User: My target is a PadR family transcriptional regulator, and my binder is an antibody Fv.

Target: MNATSASLLGLLDVCRGELTGGELVRVAQQRIGDFWSLTRSQVYRELAALETEGYVRPGARGARESRPYRITAEGRKVYRVWLTERLPDETIRIPLLLALAFGSRLPRRRLASLLAEAADEHRGRLDRYRAVDAELASADVDPYARATLSFGMHYEEAVLRWFATLPDEIRPSPPASDPRRKLTRRQDTS

Starting design: VH: EVQLVQSGAEVKKPGSSVKVSCKASGYTSTDTDVSWVRQAPGQGLEWMGVIDLYSGNTNYAQKFQGRVTITADESTSTAYMELSSLRSEDTAVYYCARTVEDNYRPFAYWGQGTLVTVSS VL: NFMLTQPHSVSESPGKTVTISCTRSSGDEKLGDVQWYQQRPGSAPTTVIYLNDKRASGVPDRFSGSIDSSSNSASLTISGLKTEDEADYYCQSFDTWTLHFVFGGGTKLTVL

Computed backbone of the complex, before any changes:
């Protein structure tokens, strides 16, 4: 049992129904995608393994292009035990921080551009979470789903605060001292 | 085959509470849900809430939040629904319904219904 | 929660075909799996269709269910209508955000 398998079983269990691999990818993105990514190839590979182990089986839903799956009683037992007794240690892999770790050996203007792009991505993600939170504020939503959304908002706010604290020599948009800057009238916007 | 047997009809005064029981026979799985659904005279089915027998967690429809309590006693295979602060509009038939191990058939089994009459 | 809208009543003659619709309220969310229940007067509901198009045990072949993703709706179709089909019919689905079960308002089928 691994985290991908536990995630698929958990999604099938929570949704009270049958899901195809494609539906699982979409529901995973909606419910856990902000902290747990699943690719389409991972989903189909793990579904095949889970069926072999007897943790899922073909669904009863009518003919479609894609095969639906449902969780078995054995599958429910296994993933619930795994989540409560077998959770692995966290592994943190943040590519931007890897770039910053070696930033003294990287071109300053290029690294500043990467930081600006990352900040925009994080702000976009926070805006999306706040929009979802606002939609859910008037509904009686599962408190566990709301808790993971809340974690995401706090995480993104902390990342954006960190960007704001970076020293001037690292920050994007320093005064333009690069002689290669374009000097066309249409591109000279400040 | 699973059978769900509910407690008998009740007549209650406004402001009181009612507790309806639902006993399952011939089936003892705890990996299932028990829902309560009511139906006022001449009206449709209204889902009230559910208890997940594995976790003990409950989830209630917003309309009943704060007034309904659903519990279960595993040793007697009996689920309970208690509705407090009764009003005349709570007059209805109350059903329990159970999902079996196959979570793809919600409300696979229904109790016979319990008439609760709230009259002033 | 979303709402499931059914026509209040439908009627048709014996031997004919009737279709009862069940439409999820507006929004971007897709209608999930749909169940259909039959309720005769004075009785508890019983399952007719589950998982959109599967007949429950003992349900005649003339009952069928379908989903239309483009209109975000489900349908129960009863062909070869018989007088014993006269009942109330409810659709039901599940809201994966609230974890609530949702019933349609019900449709009274009259066989004339």
């Amino acid at each position: 049992m691994n985290a991908t398998s536990a995630s698929l079983l958990g999604l099938l269990d929570v949704c009270r129904g049958e899901l195809t691999g494609g539906e699982l990818v979409r529901v995973a993105q909606q419910r856990i995608g902000d902290f747990w990514s699943l690719t389409r190839s991972q989903v189909y590979r793990e579904l095949a393994a889970l069926e072999t182990e007897g943790y899922v089986r073909p669904g009863a839903r009518g003919a479609r292009e894609s095969r639906p799956y449902r969780i078995t009683a054995e599958g429910r037992k296994v993933y619930r035990v795994w989540l409560t007794e077998r959770l692995p240690d966290e592994t943190i892999r943040i590519p931007l921080l890897l770039a910053l770790a070696f930033g003294s050996r990287l071109p300053r203007r290029r690294l500043a551009s990467l930081l600006a792009e990352a900040a925009d991505e994080h702000r976009g993600r926070l805006d999306r979470y706040r929009a979802v939170d606002a939609e859910l504020a008037s509904a009686d939503v599962d408190p566990y789903a709301r808790a993971t959304l809340s974690f995401g908002m706090h995480y993104e706010e902390a990342v954006l605060r960190w960007f704001a604290t970076l020293p001037d020599e690292i920050r994007p948009s320093p005064p333009a001292s690069d002689p290669r800057r374009k000097l066309t009238r249409r591109q000279d916007t400040s | 085959e699973v059978q769900l047997v509910q407690s008998g009809a009740e007549v209650k005064k406004p402001g009181s509470s009612v507790k309806v029981s639902c006993k399952a026979s011939g089936y003892t799985s705890t990996d299932t849900d028990v829902s309560w659904v009511r139906q006022a005279p001449g009206q449709g089915l209204e889902w009230m809430g559910v208890i997940d027998l594995y976790s003990g967690n409950t989830n209630y429809a917003q309309k009943f939040q704060g007034r309904v309590t659903i519990t279960a006693d595993e040793s007697t295979s009996t689920a309970y629904m208690e509705l407090s602060s009764l009003r005349s509009e709570d007059t209805a038939v109350y059903y329990c319904a159970r999902t079996v191990e196959d979570n793809y058939r919600p409300f696979a089994y229904w109790g016979q219904g319990t008439l609760v009459t709230v009259s002033s | 929660n979303f709402m499931l809208t059914q026509p209040h009543s439908v009627s048709e003659s014996p031997g004919k075909t009737v279709t009862i619709s069940c439409t999820r309220s507006s929004g971007d969310e897709k209608l999930g799996d749909v169940q259909w229940y039959q309720q005769r007067p004075g009785s508890a509901p019983t399952t007719v269709i589950y998982l959109n198009d599967k007949r429950a045990s003992g349900v005649p072949d003339r009952f069928s269910g379908s989903i239309d993703s483009s209109s975000n709706s489900a349908s129960l179709t009863i062909s070869g209508l018989k007088t014993e089909d006269e009942a109330d019919y409810y659709c039901q689905s599940f809201d994966t955000w609230t974890l609530h079960f949702v019933f349609g308002g019900g449709t009274k089928l009259t066989v004339l």

How does it sit?

Expert: Structures and binding changes here are computed predictions, not lab measurements. Numbering is sequential along each chain; HC and LC mark the binder's heavy and light chains, and unmarked residues are the target's.

HC Asp31 forms salt bridges with Arg76 and Arg80, HC Tyr54 rests on Arg80, and HC Tyr104 lies against Gly17, Glu18 and Arg70. The third LC binding loop spans Cys15, Arg16, Gln30, Arg31, Asp140 and Asp142. This is the first baseline.

User: What about HC tyrosine 54 to phenylalanine with HC asparagine 57 to isoleucine?

Expert: That is predicted to bind worse. HC Tyr54 meets Arg80 and HC Asn57 grazes Tyr144 in the baseline, but the variant cannot be placed reliably. Both swaps remove polar groups, which may matter here.

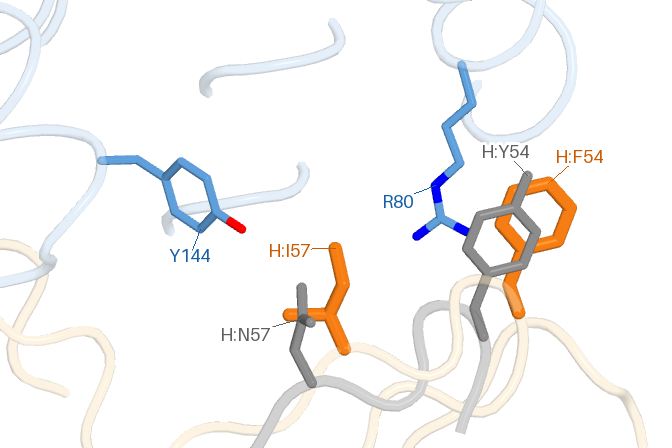
HC tyrosine 54 to phenylalanine and asparagine 57 to isoleucine near Arg80 and Tyr144, with old side chains gray, new ones orange and target residues blue. The close-ups each come from a single predicted structure, whose polar contacts are dashed; the discussion ignores those that don't recur across predictions.

User: HC aspartate 31 to isoleucine with LC leucine 99 to methionine?

Expert: This pair is predicted to bind better and becomes the baseline. HC Ile31 gives up the bridges to Arg76 and Arg80, while HC Glu101 picks up Arg76. LC Met99 keeps Asp142 and also reaches Val14. Elsewhere, LC Lys54 pairs with Glu18 and LC Thr96 adds a hydrogen bond to Arg31. These gains may outweigh the losses, but neither swap is isolated.

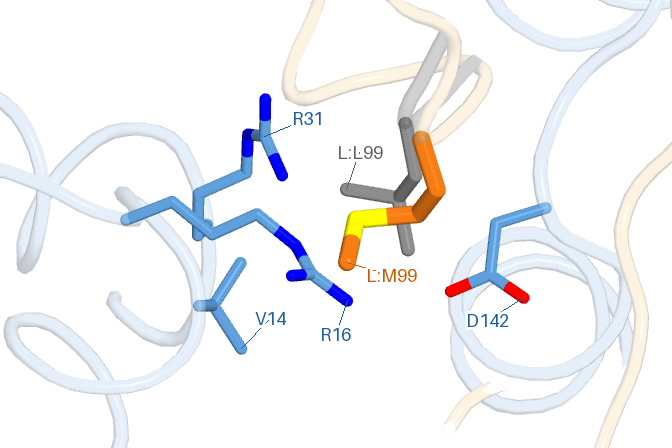
LC leucine 99 to methionine near Val14 and Asp142.

User: HC aspartate 102 to glutamate with LC glycine 32 to lysine?

Expert: The variant is expected to be a much weaker binder. Neither original residue holds a steady contact in this baseline, and no dependable pose emerges afterward, so contacts don't explain the drop.

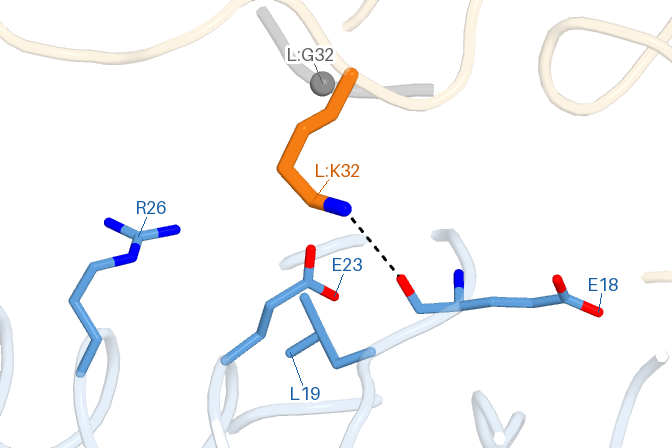
LC glycine 32 to lysine near Glu18, Leu19, Glu23 and Arg26.

User: HC aspartate 52 to proline with LC leucine 51 to phenylalanine?

Expert: The calculation strongly disfavors them. HC Asp52 has no lasting partner, and LC Leu51 only brushes Gly17, Glu18 and Arg70. The variant's placement is uncertain; proline may distort its loop, or the ring may crowd the target.

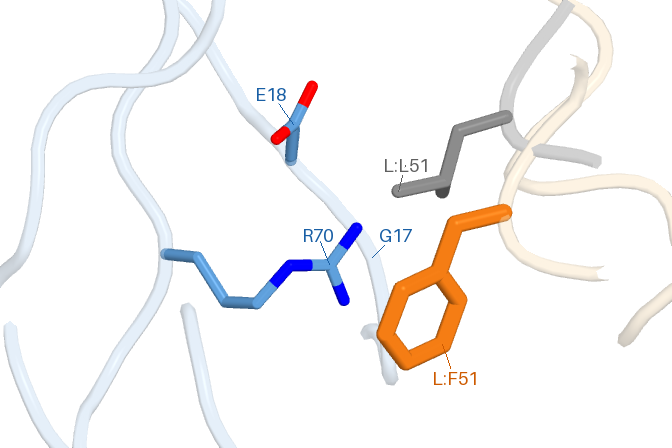
LC leucine 51 to phenylalanine near Gly17, Glu18 and Arg70.

User: LC aspartate 33 to glycine with LC methionine 99 to leucine?

Expert: This round is predicted to be neutral, so the baseline stays. LC Gly33 loses a salt bridge to Arg64 and a hydrogen bond to the Glu18 backbone, while LC Leu99 keeps Asp142 but not Val14. Those contacts appear dispensable, unless the swaps offset each other.

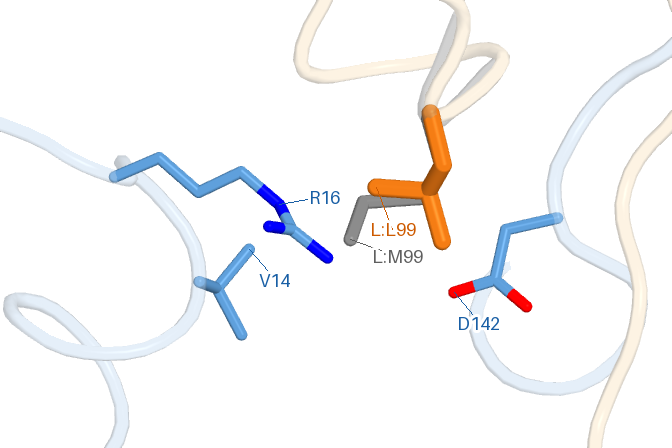
LC methionine 99 to leucine near Val14 and Asp142.

User: LC leucine 51 to arginine with LC phenylalanine 94 to valine?

Expert: That design is predicted to bind far more weakly, and it has no trustworthy pose. LC Arg51 would bring positive charge near Arg70, and valine may be too short to replace the LC Phe94 ring against Arg16.

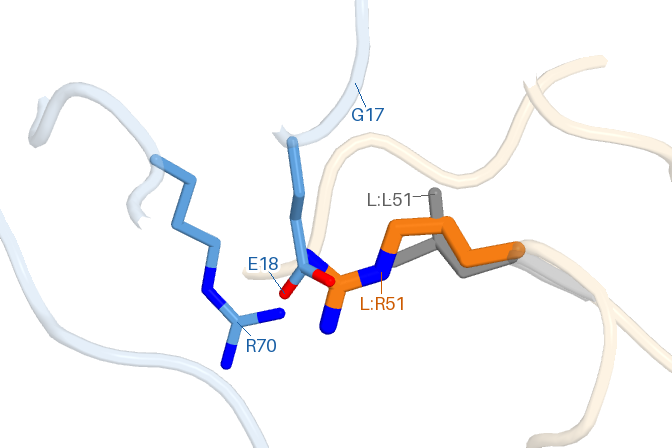
LC leucine 51 to arginine, overlaid on the baseline pose near Gly17, Glu18 and Arg70.

User: LC threonine 96 to tryptophan with LC methionine 99 to tyrosine?

Expert: Together they are predicted to be highly deleterious. LC Thr96 nestles against Val14 and Cys15 and hydrogen bonds to Arg31, while LC Met99 touches Val14 and Asp142. The variant finds no clear position, perhaps because large rings overfill this space.

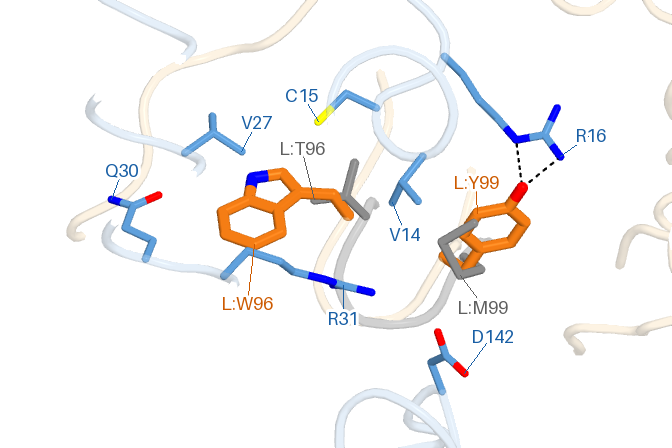
LC threonine 96 to tryptophan and methionine 99 to tyrosine near Val14, Cys15, Arg31 and Asp142.

User: LC leucine 51 to glutamate with LC tryptophan 97 to isoleucine?

Expert: This is predicted to bind about equally well, and is not carried forward. LC Glu51 turns a glancing contact into salt bridges with Arg57 and Arg70. LC Ile97 loses the packing against Gln30 and Arg31 but keeps the backbone hydrogen bond to Asp142, which needs no ring. A gain and a loss may cancel.

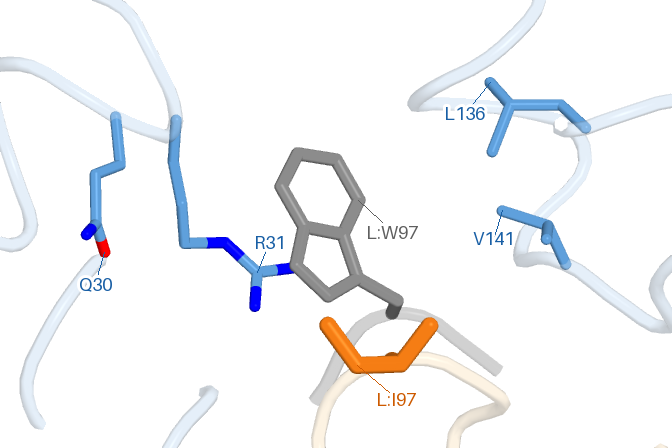
LC tryptophan 97 to isoleucine near Gln30 and Arg31.

User: HC tyrosine 54 to glutamine with LC methionine 99 to asparagine?

Expert: The result is expected to be a far weaker binder. Its pose is unresolved, but smaller polar side chains plausibly cannot replace the ring against Arg80 or the methionine against Val14 and Asp142.

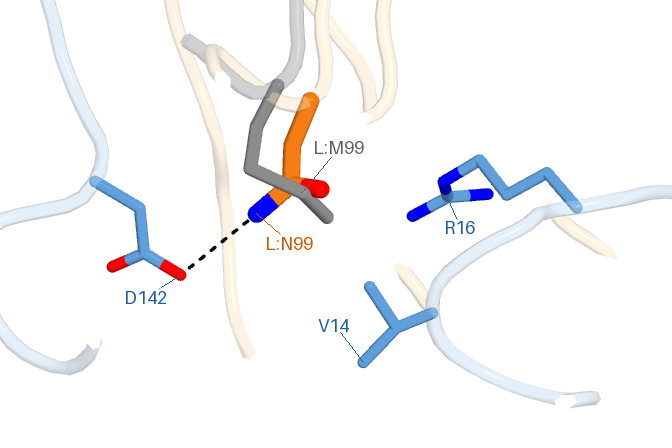
LC methionine 99 to asparagine near Val14 and Asp142.

User: LC glycine 32 to lysine with LC methionine 99 to leucine?

Expert: This combination is predicted to bind more tightly and becomes the baseline. Where glycine has no steady partner, LC Lys32 hydrogen bonds to the Arg16 backbone and lies along Leu19. LC Leu99 releases Val14, and LC Phe94 regains Cys15. Lysine's long stem and charged tip seem to suit this target loop, yet the same swap belongs to a strongly disfavored pair earlier, so its surroundings appear to matter.

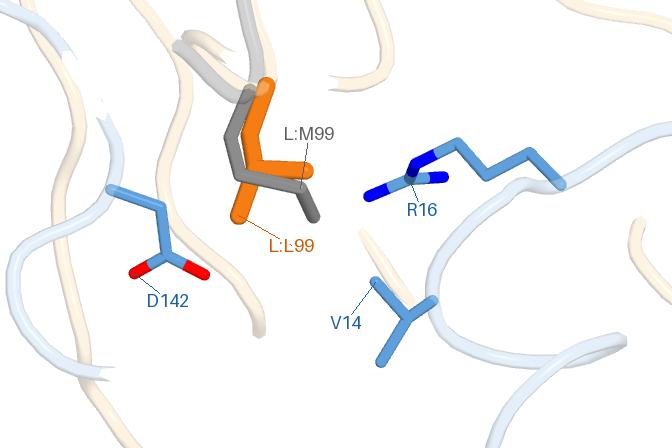
LC methionine 99 to leucine near Val14, Arg16 and Asp142.

User: HC tyrosine 54 to leucine with LC leucine 51 to valine?

Expert: These are predicted to bind much worse. The baseline residues lean on Arg80 and Glu18 respectively, whereas the variant has no reliable placement. Shorter side chains may fail to reach those partners.

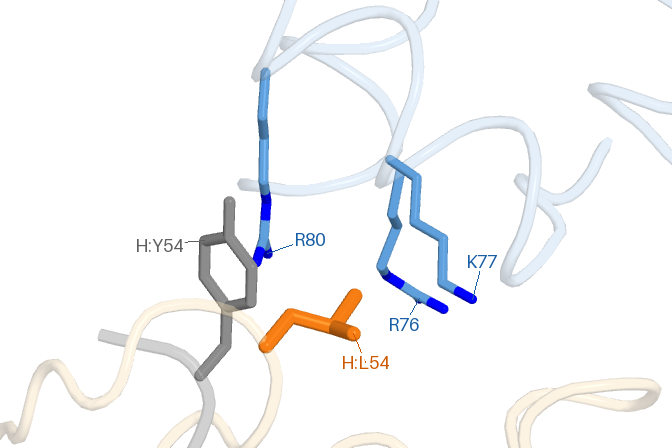
HC tyrosine 54 to leucine near Arg76, Lys77 and Arg80.

User: HC isoleucine 31 to aspartate with HC aspartate 102 to glutamate?

Expert: The calculation favors this pair, making it the baseline. Unlike isoleucine, HC Asp31 bridges to Arg76 and Arg80, matching their positive charge. HC Glu102 trades light contact with Arg70 and Ala73 for a backbone hydrogen bond with Arg57. HC Glu101 shifts its salt bridge from Arg76 to Arg70, and HC Asp33 loses Arg16. Better charge pairing overall may explain the gain, though neither swap can take sole credit.

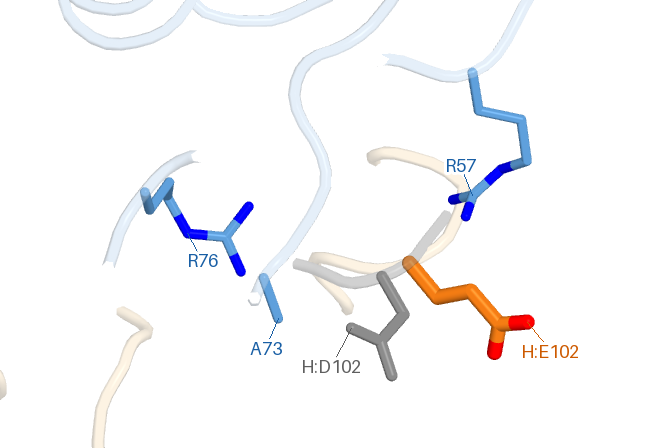
HC aspartate 102 to glutamate near Arg57, Ala73 and Arg76.

User: LC asparagine 52 to tyrosine with LC aspartate 53 to glycine?

Expert: That is predicted to bind more weakly. LC Tyr52 packs against and hydrogen bonds to Arg64, which asparagine only skims, while LC Gly53 loses faint contact with Gly62 and Ala63. The contacts don't explain the decline; glycine might loosen the loop.

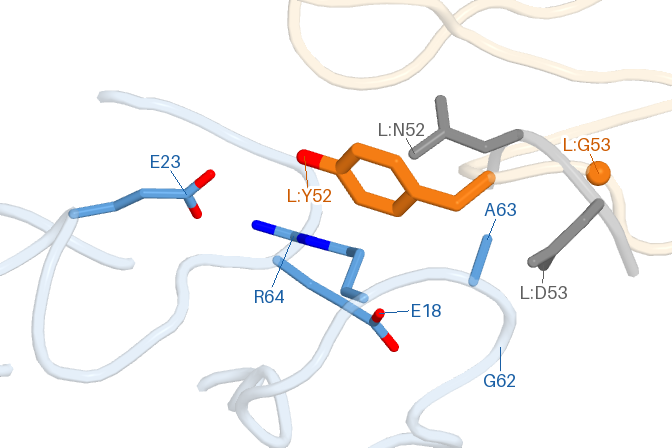
LC asparagine 52 to tyrosine and aspartate 53 to glycine near Gly62, Ala63 and Arg64.

User: HC tyrosine 54 to aspartate with LC threonine 98 to asparagine?

Expert: This round is strongly disfavored by the calculation. The original residues rest against Arg80 and Asp140, and the variant lacks a credible pose. A complementary charge may be no substitute for a ring beside Arg80, though the LC swap could also be responsible.

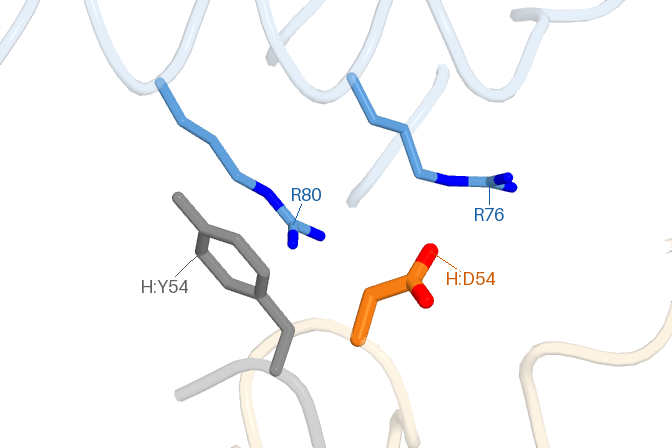
HC tyrosine 54 to aspartate near Arg76 and Arg80.

User: HC tyrosine 54 to phenylalanine with LC phenylalanine 94 to methionine?

Expert: The swaps are predicted to be very deleterious, and the complex becomes uncertain. One removes the hydroxyl from the ring on Arg80; the other replaces a rigid ring on Cys15 and Arg16 with a flexible chain. Either might disturb the fit.

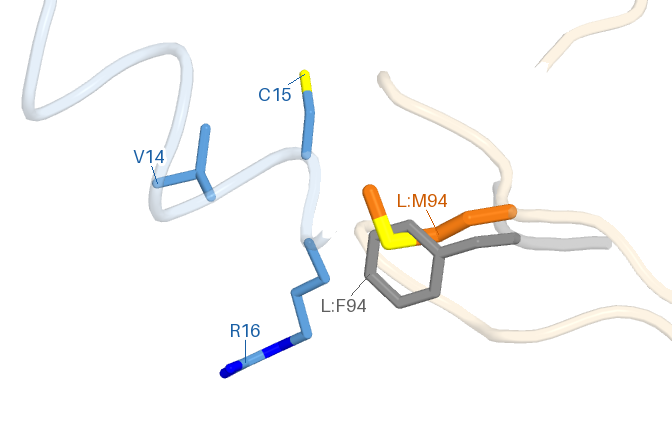
LC phenylalanine 94 to methionine near Val14, Cys15 and Arg16.

User: HC tyrosine 54 to glutamate with LC threonine 98 to isoleucine?

Expert: This is expected to be a much weaker binder. HC Glu54 replaces ring packing with salt bridges to Arg76 and Arg80, but HC Asp31 loses both partners, suggesting that the acids compete. LC Ile98 meanwhile contacts Val141 instead of Asp140.

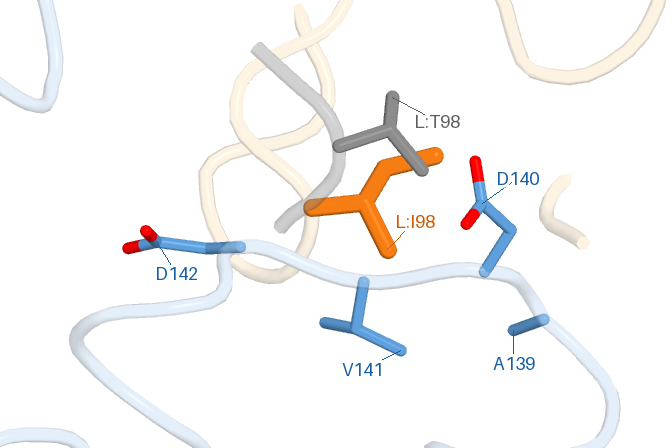
LC threonine 98 to isoleucine near Asp140 and Val141.

User: HC tyrosine 104 to methionine with LC aspartate 53 to tryptophan?

Expert: The variant is predicted to bind far worse. HC Tyr104 covers Arg16, Gly17 and Arg70, whereas methionine holds nothing steadily, and HC Glu101 also loses Arg70. LC Trp53 gains packing against Ala60 and Gly62, apparently without making up for that.

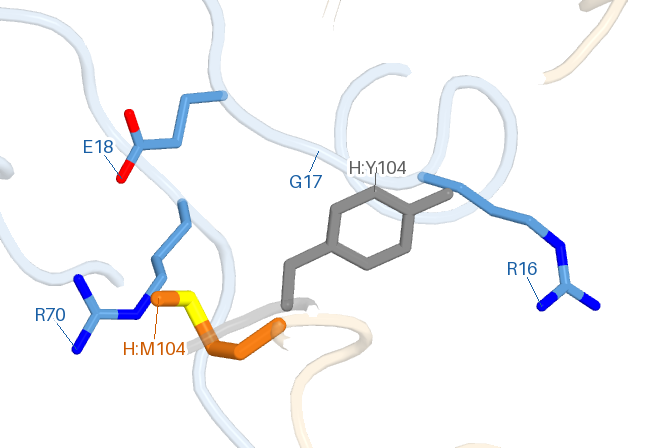
HC tyrosine 104 to methionine near Arg16, Gly17 and Arg70.

User: Which design ranks highest overall?

Expert: The baseline from round twelve: VH: EVQLVQSGAEVKKPGSSVKVSCKASGYTSTDTDVSWVRQAPGQGLEWMGVIDLYSGNTNYAQKFQGRVTITADESTSTAYMELSSLRSEDTAVYYCARTVEENYRPFAYWGQGTLVTVSS VL: NFMLTQPHSVSESPGKTVTISCTRSSGDEKLKDVQWYQQRPGSAPTTVIYLNDKRASGVPDRFSGSIDSSSNSASLTISGLKTEDEADYYCQSFDTWTLHFVFGGGTKLTVL

It is predicted to bind far better than the start, with a confidently modelled interface. Its only net swaps are HC aspartate 102 to glutamate and LC glycine 32 to lysine. That same pair is strongly disfavored alongside HC Ile31 and LC Met99, so its predicted value depends on one or both of those positions.

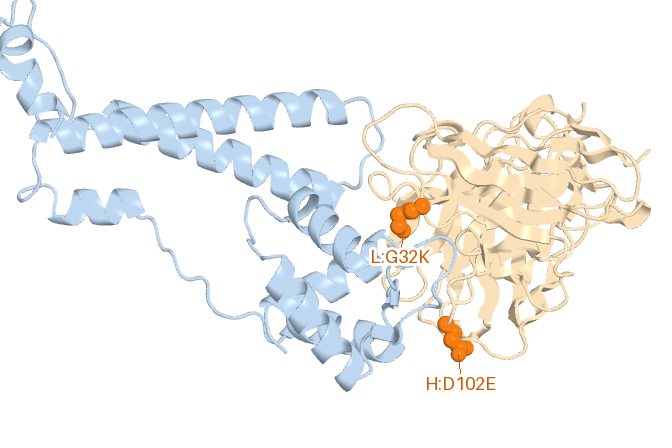
The whole final complex, with the target pale blue, the binder pale orange and side chains that differ from the start as orange spheres.

User: What does this target want from a binder?

Expert: The predictions favor well-placed acids facing its arginines: HC Asp31 at Arg76 and Arg80, HC Glu101 at Arg70, and HC Glu102 near Arg57. They also favor aromatic packing, with HC Tyr54 on Arg80, HC Tyr104 across Arg16, Gly17 and Arg70, and LC Phe94 on Cys15 and Arg16.

In the preferred light chain, long LC Lys32 reaches the Cys15 and Arg16 backbone, compact LC Thr96 and LC Thr98 meet Arg31 and Asp140, and LC Leu99 rests on Asp142. LC Asp33 and LC Trp97 look more negotiable, and LC position 51 accepts leucine or, in the pairing tried, glutamate.

The predictions disfavor designs that replace HC Tyr54, HC Tyr104 or LC Phe94, put large rings at LC positions 96 and 99, or add acids that may compete for the same arginines. Since every round pairs its swaps, these preferences are firmer for combinations than for single residues.